The target is a bacterial NIF system FeS cluster assembly NifU C-terminal domain-containing protein.

Target sequence: MSDQSIPERINIILQEIRPFLLEDGGDVEFVNYEVDTNVAEIRLLGACKTCPMQLMTLRGGIERFILAGIPEIKRVESVR

Starting nanobody, numbered sequentially along the chain: QVQLVESGGGLVQAGGSLRLSCAASGSVSDILIAGWYRQAPGKQREVVATSFLPLPPRYADSVKGRFTISRDNDKNTVDLQMNNLKPEDTADYYCRALIVTDDGRLGEYWGQGTQVTVSS

All structures and binding effects here are computed estimates that only experiments could confirm.

## Step 1: Positions 30, 32 and 54

Problem: What do the nanobody mutations D30->E and L32->F in CDR1, with P54->K in CDR2, do to predicted binding?

Solution: They bring a large predicted gain, and all are carried forward. E30 keeps the salt bridge to target R64, F32 touches R64 as well as target F65, and position 54 trades target T57 for M53. The larger aromatic side chain may cover more of the helix, but no single mutation can be credited.

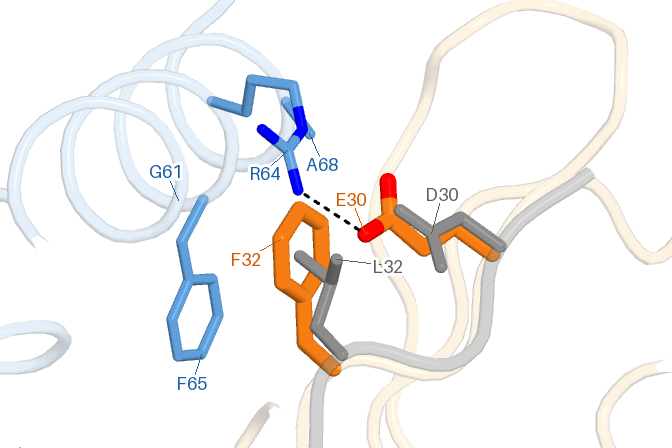
L32->F and D30->E near target R64 and F65, with old side chains gray, new ones orange and target residues blue. Dashes in these pictures mark polar contacts in a single prediction; the text counts only contacts that most of the models share.

## Step 2: Positions 52, 96 and 104

Problem: How does F52->L in CDR2 fare with R96->N and G104->Y in CDR3?

Solution: The variant greatly underperforms the best design so far in silico. F52 lay against target I17, F20, I62 and F65, R96 paired with target E16, and G104 only grazed target A68. The variant has no reliable pose, so blaming the lost ring or charge is conjecture.

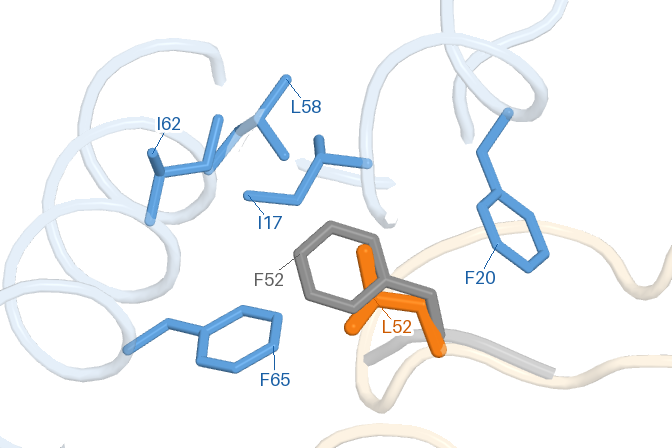
F52->L overlaid on the earlier pose, near target I17, F20, I62 and F65.

## Step 3: Position 58

Problem: What follows from reversing a CDR2 charge with R58->E?

Solution: A large predicted loss follows. R58 formed a salt bridge with target E23, touched target P19 and F20, and hydrogen-bonded to the P19 backbone. The variant cannot be placed confidently, plausibly because glutamate repels E23 and cannot donate that hydrogen bond.

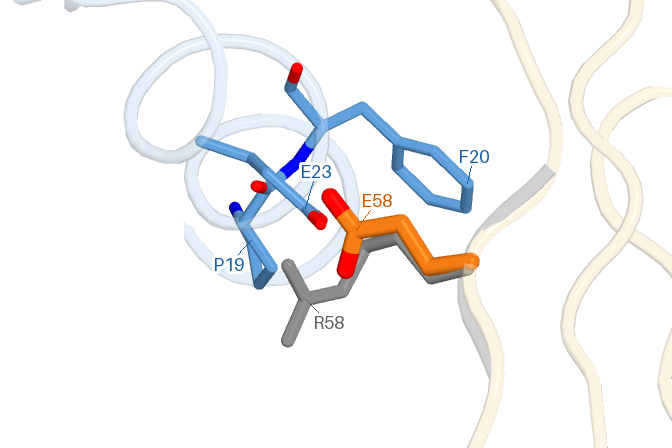
R58->E overlaid on the earlier pose, near target P19, F20 and E23.

## Step 4: Position 106

Problem: How does L106->M in CDR3 compare?

Solution: It is a poorer predicted binder. Both residues touch target F65, A68 and G69 and share a backbone hydrogen bond with A68, so the contacts do not explain the difference.

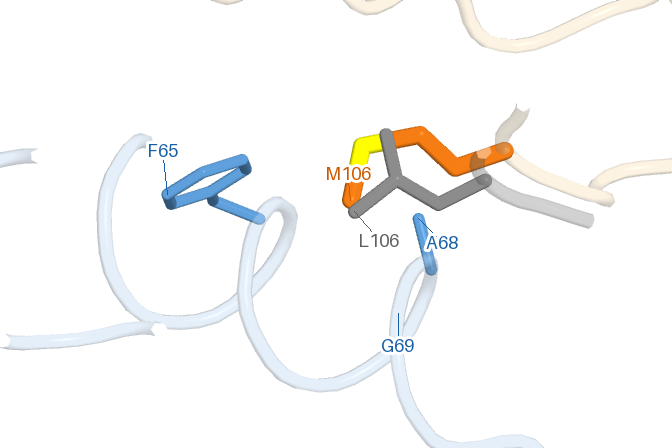
L106->M beside target F65, A68 and G69.

## Step 5: Position 53

Problem: What is the effect of L53->Y in CDR2?

Solution: It is computed to be unfavorable. Tyrosine keeps the contact with target G61 but exchanges target M53 for T57. Leucine may fit this helical surface better than a bulky ring.

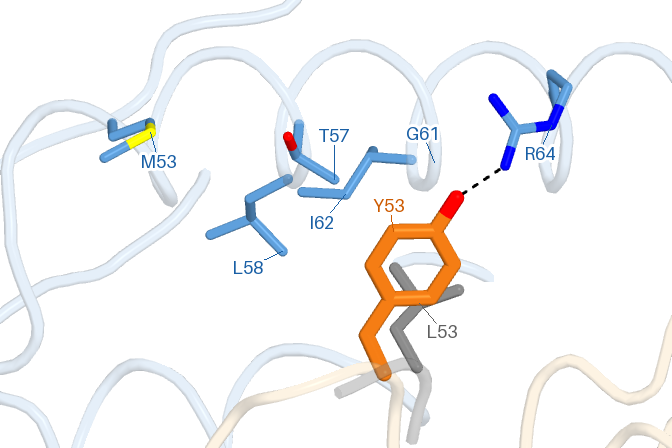
L53->Y near target M53, T57 and G61.

## Step 6: Position 52

Problem: How does F52->H in CDR2 fare?

Solution: It scores far below the best design so far, and its binding mode is unresolved. Histidine is smaller and more polar than phenylalanine, which probably suits the hydrophobic patch of target I17, F20, I62 and F65 poorly.

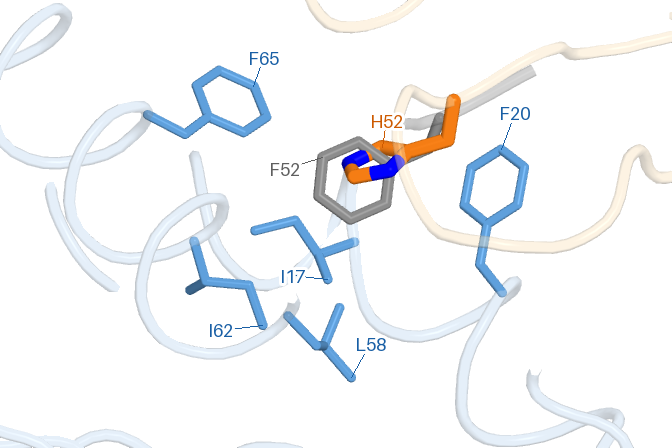
F52->H overlaid on the earlier pose, near target I17, F20, I62 and F65.

## Step 7: Position 58

Problem: What does R58->N in CDR2 do?

Solution: It gives a predicted loss. Asparagine still touches target F20 and hydrogen-bonds to the target P19 backbone, but loses the packing against P19 and the salt bridge to target E23. Its milder penalty than glutamate's suggests a charge preference: positive, then neutral, then negative.

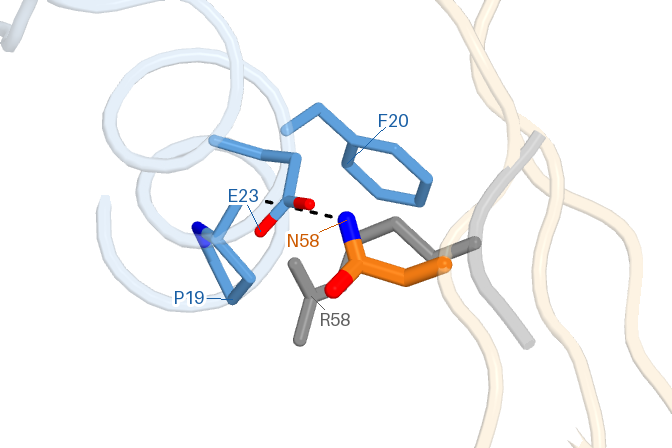
R58->N beside target P19, F20 and E23.

## Step 8: Positions 32, 54 and 56

Problem: What comes of F32->L in CDR1 with K54->D and P56->A in CDR2?

Solution: Predicted binding is about level, and the mutations are not kept. L32 retains target F65 but loses R64. Positions 54 and 56 give up target M53 and P52, only brushing target Q54 and F20. Those contacts may matter little, or opposing effects may cancel.

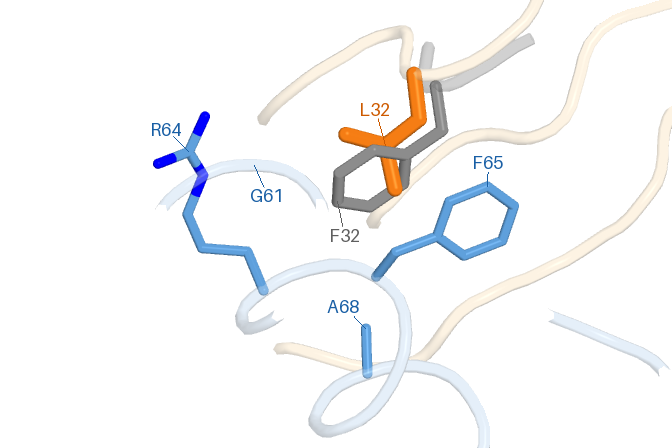
F32->L near target R64 and F65.

## Step 9: Positions 32, 33 and 98

Problem: How do F32->Y and I33->N in CDR1 fare with L98->G in CDR3?

Solution: The combination is computed to be strongly unfavorable, with no dependable pose. All three original residues touched target F65, and I33 and L98 also met target E16. Removing so much nonpolar surface around F65 is a likely cause, though the individual effects are unknown.

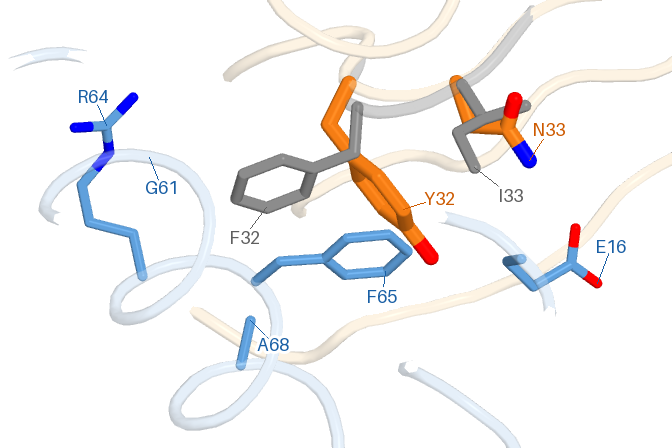
F32->Y and I33->N overlaid on the earlier pose, near target E16, R64 and F65.

## Step 10: Position 98

Problem: What is the effect of L98->R in CDR3?

Solution: It outperforms the best design so far in silico and is carried forward. Leucine touched target E16 and F65. Arginine loses F65 in this model but adds a salt bridge to E16, while nanobody L55 gains target L21. Matching the acid's charge probably accounts for the benefit.

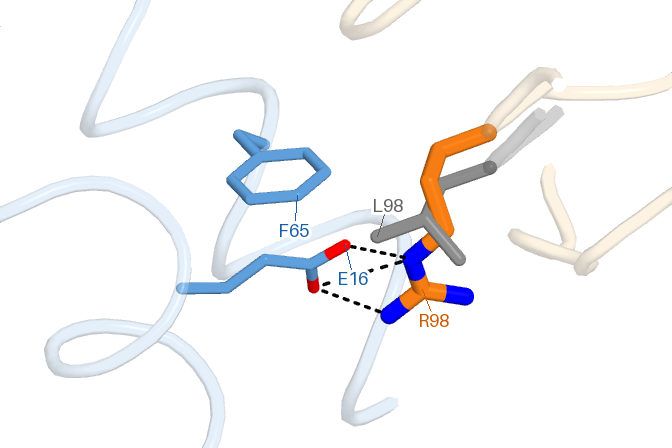
L98->R beside target E16 and F65.

## Step 11: Position 32

Problem: How does F32->N in CDR1 compare?

Solution: It is a poorer predicted binder. Asparagine still reaches target F65 but not R64. Leucine also lost R64 in step 8's neutral combination, so polarity beside F65 may be part of the cost.

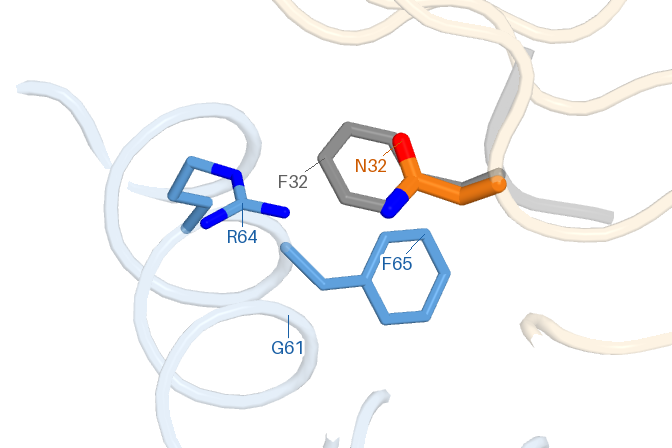
F32->N near target R64 and F65.

## Step 12: Position 30

Problem: What does E30->W in CDR1 do?

Solution: It underperforms in silico. Tryptophan rests against target R64 but cannot form glutamate's salt bridge, suggesting that charge is worth more here than bulk.

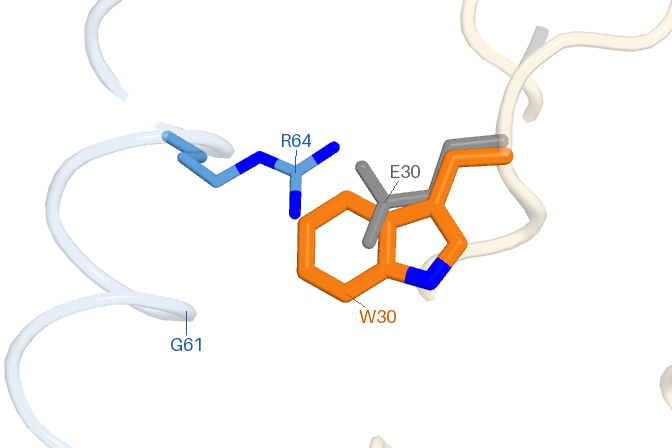
E30->W near target G61 and R64.

## Step 13: Position 54

Problem: What happens when K54->P restores the starting CDR2 residue?

Solution: The result is a predicted gain, and proline is kept. Lysine touched target M53, whereas proline nestles against target T50, Q54, T57 and L58. Nanobody E30, F32 and I33 also gain packing against target R64, A68 and F20, respectively. The rigid ring may seat the loop better, and step 1 probably gained despite its lysine.

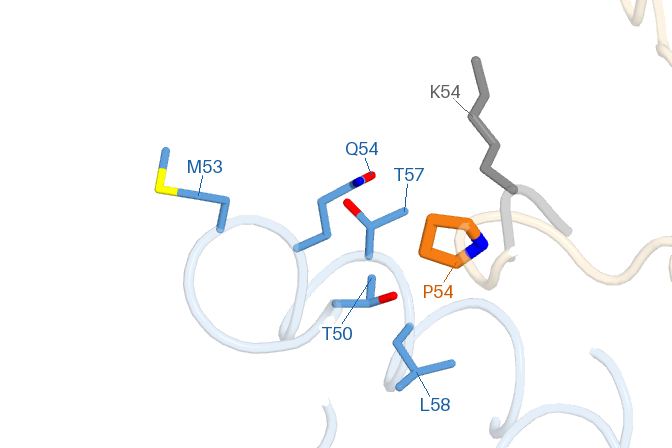
K54->P among target T50, M53, Q54, T57 and L58.

## Step 14: Positions 32, 33 and 55

Problem: How do F32->L and I33->L in CDR1 fare with L55->F in CDR2?

Solution: They score far below the best design so far. L32 loses target A68 and L33 loses target F20. F55 keeps leucine's partners, but nanobody F52, P54 and P56 lose target I62, L58 and D24, respectively. Despite some new contacts elsewhere, the fit seems disturbed, with no one mutation isolated.

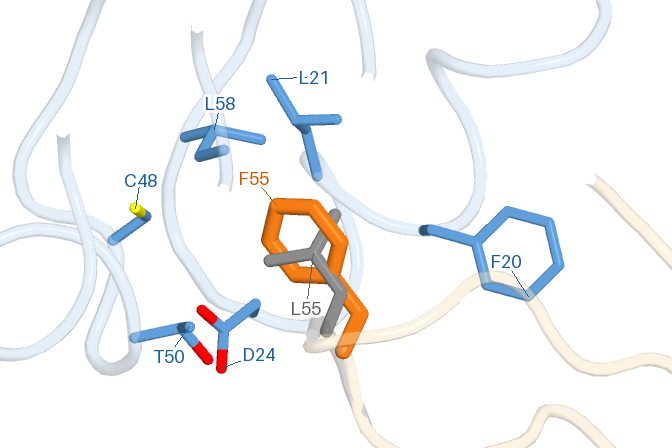
L55->F near target F20, L21, D24, T50 and L58.

## Step 15: Positions 56, 104 and 106

Problem: What comes of P56->L in CDR2 with G104->E and L106->M in CDR3?

Solution: Together they cause a large predicted loss. Position 56 loses target D24, E104 hardly meets target A68, and M106 keeps leucine's partners. The CDR1 packing gained in step 13 disappears. Methionine was unfavorable alone in step 4, and replacing proline and glycine may also alter the loops' shapes.

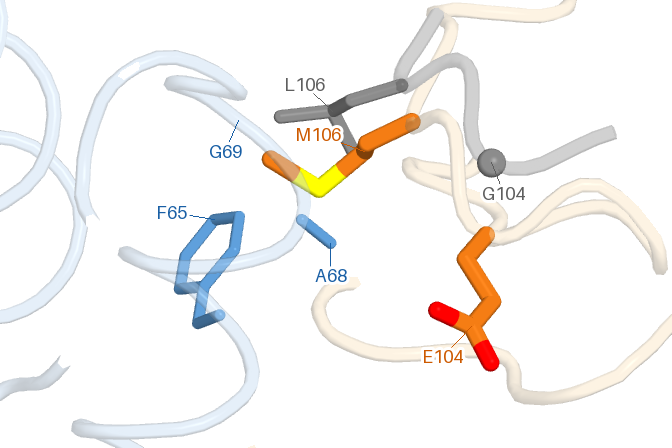
L106->M and G104->E near target F65, A68 and G69.

## Step 16: Position 55

Problem: What does L55->F in CDR2 do alone?

Solution: It is a much poorer predicted binder. The ring keeps target F20, L21 and L58 but leaves target D24 and T50 for I62, which nanobody F52 loses. Together with step 14, this suggests that phenylalanine is too bulky here and displaces its neighbors.

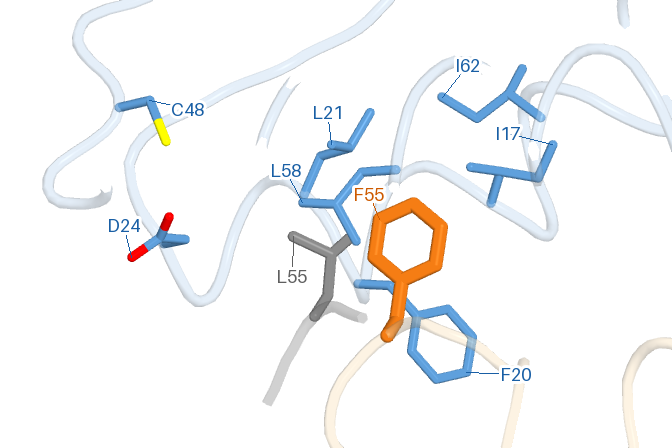
L55->F among target F20, L21, D24, L58 and I62.

## Step 17: Positions 51, 52 and 96

Problem: How do S51->R and F52->Y in CDR2 fare with R96->K in CDR3?

Solution: The set is computed to be unfavorable. Y52 adds target F65 and hydrogen bonds to the backbone of target G61 and I62, while position 51 still only skims target F20. K96 loses arginine's salt bridge to target E16. That loss, or burying tyrosine's hydroxyl, could be responsible.

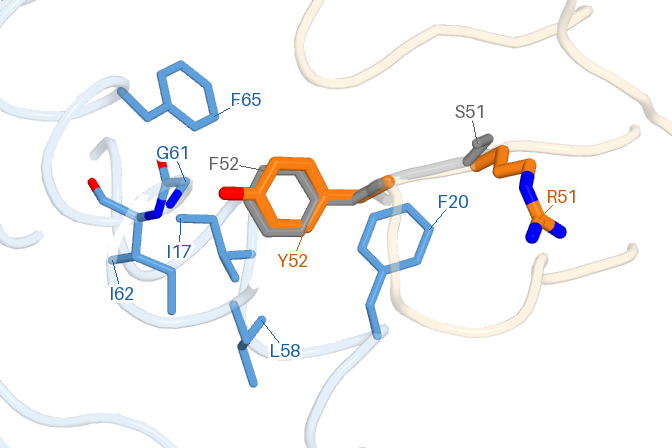
F52->Y and S51->R near target F20, G61, I62 and F65.

## Step 18: Position 33

Problem: What is the effect of I33->Y in CDR1?

Solution: It greatly underperforms in silico. Isoleucine touched target E16, F20 and F65, while tyrosine retains only F20. The space between them probably favors a compact, branched side chain.

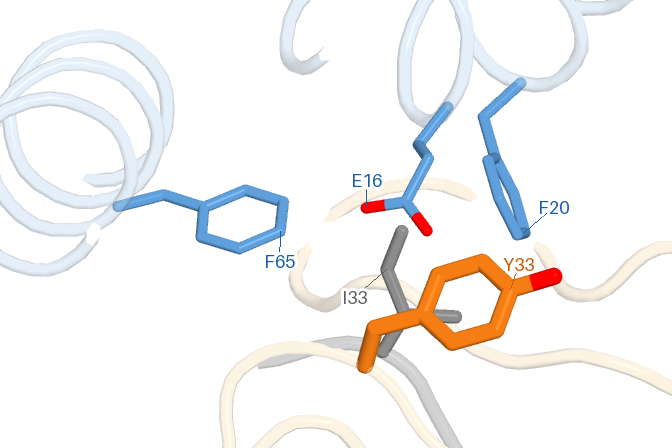
I33->Y beside target E16, F20 and F65.

## Step 19: Position 30

Problem: What happens when E30->D restores the starting CDR1 residue?

Solution: It scores below the best design so far. Aspartate keeps the salt bridge to target R64 but no longer lies against that residue, and nanobody F32 loses target A68. Glutamate's extra methylene seems to allow both charge pairing and packing.

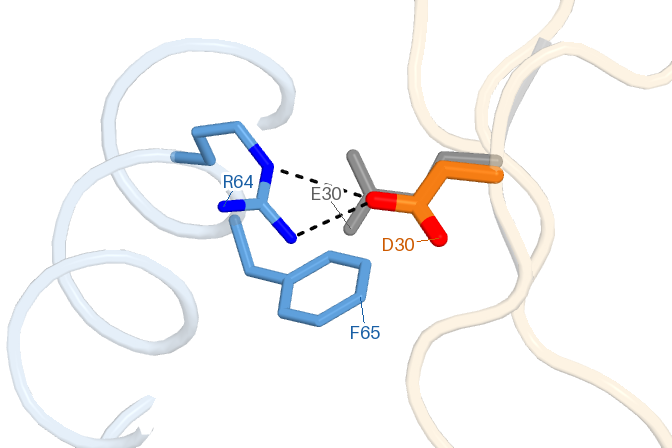
E30->D near target R64 and F65.

## What the target wants

The best design overall comes from step 13. It carries D30->E, L32->F and L98->R, has a confidently modelled interface, and is a far better predicted binder than the start.

Final sequence: QVQLVESGGGLVQAGGSLRLSCAASGSVSEIFIAGWYRQAPGKQREVVATSFLPLPPRYADSVKGRFTISRDNDKNTVDLQMNNLKPEDTADYYCRARIVTDDGRLGEYWGQGTQVTVSS

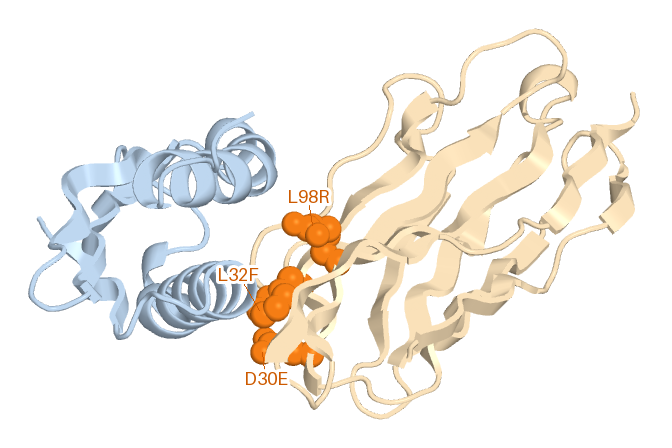
The final complex, with the target pale blue, the nanobody pale orange and side chains that differ from the start as orange spheres.

The predictions favor closely fitted nonpolar side chains over the target's helices. Nanobody F52 covers target I17, F20 and I62, while L55 and P54 fit beside target L58 and T50. Nanobody F32, I33 and L106 surround target F65.

Around this core, they favor long, complementary charges: nanobody E30 for target R64, R58 for target E23, and R96 and R98 for target E16. Support for R96 comes only from its contacts and from combined mutations.

On the nanobody, the predictions argue against aromatic rings at 33, 53 and 55, histidine at 52, asparagine at 32, lysine at 54 and methionine at 106. They also disfavor shortening or removing the acid at 30, and removing or, above all, reversing the positive charge at 58.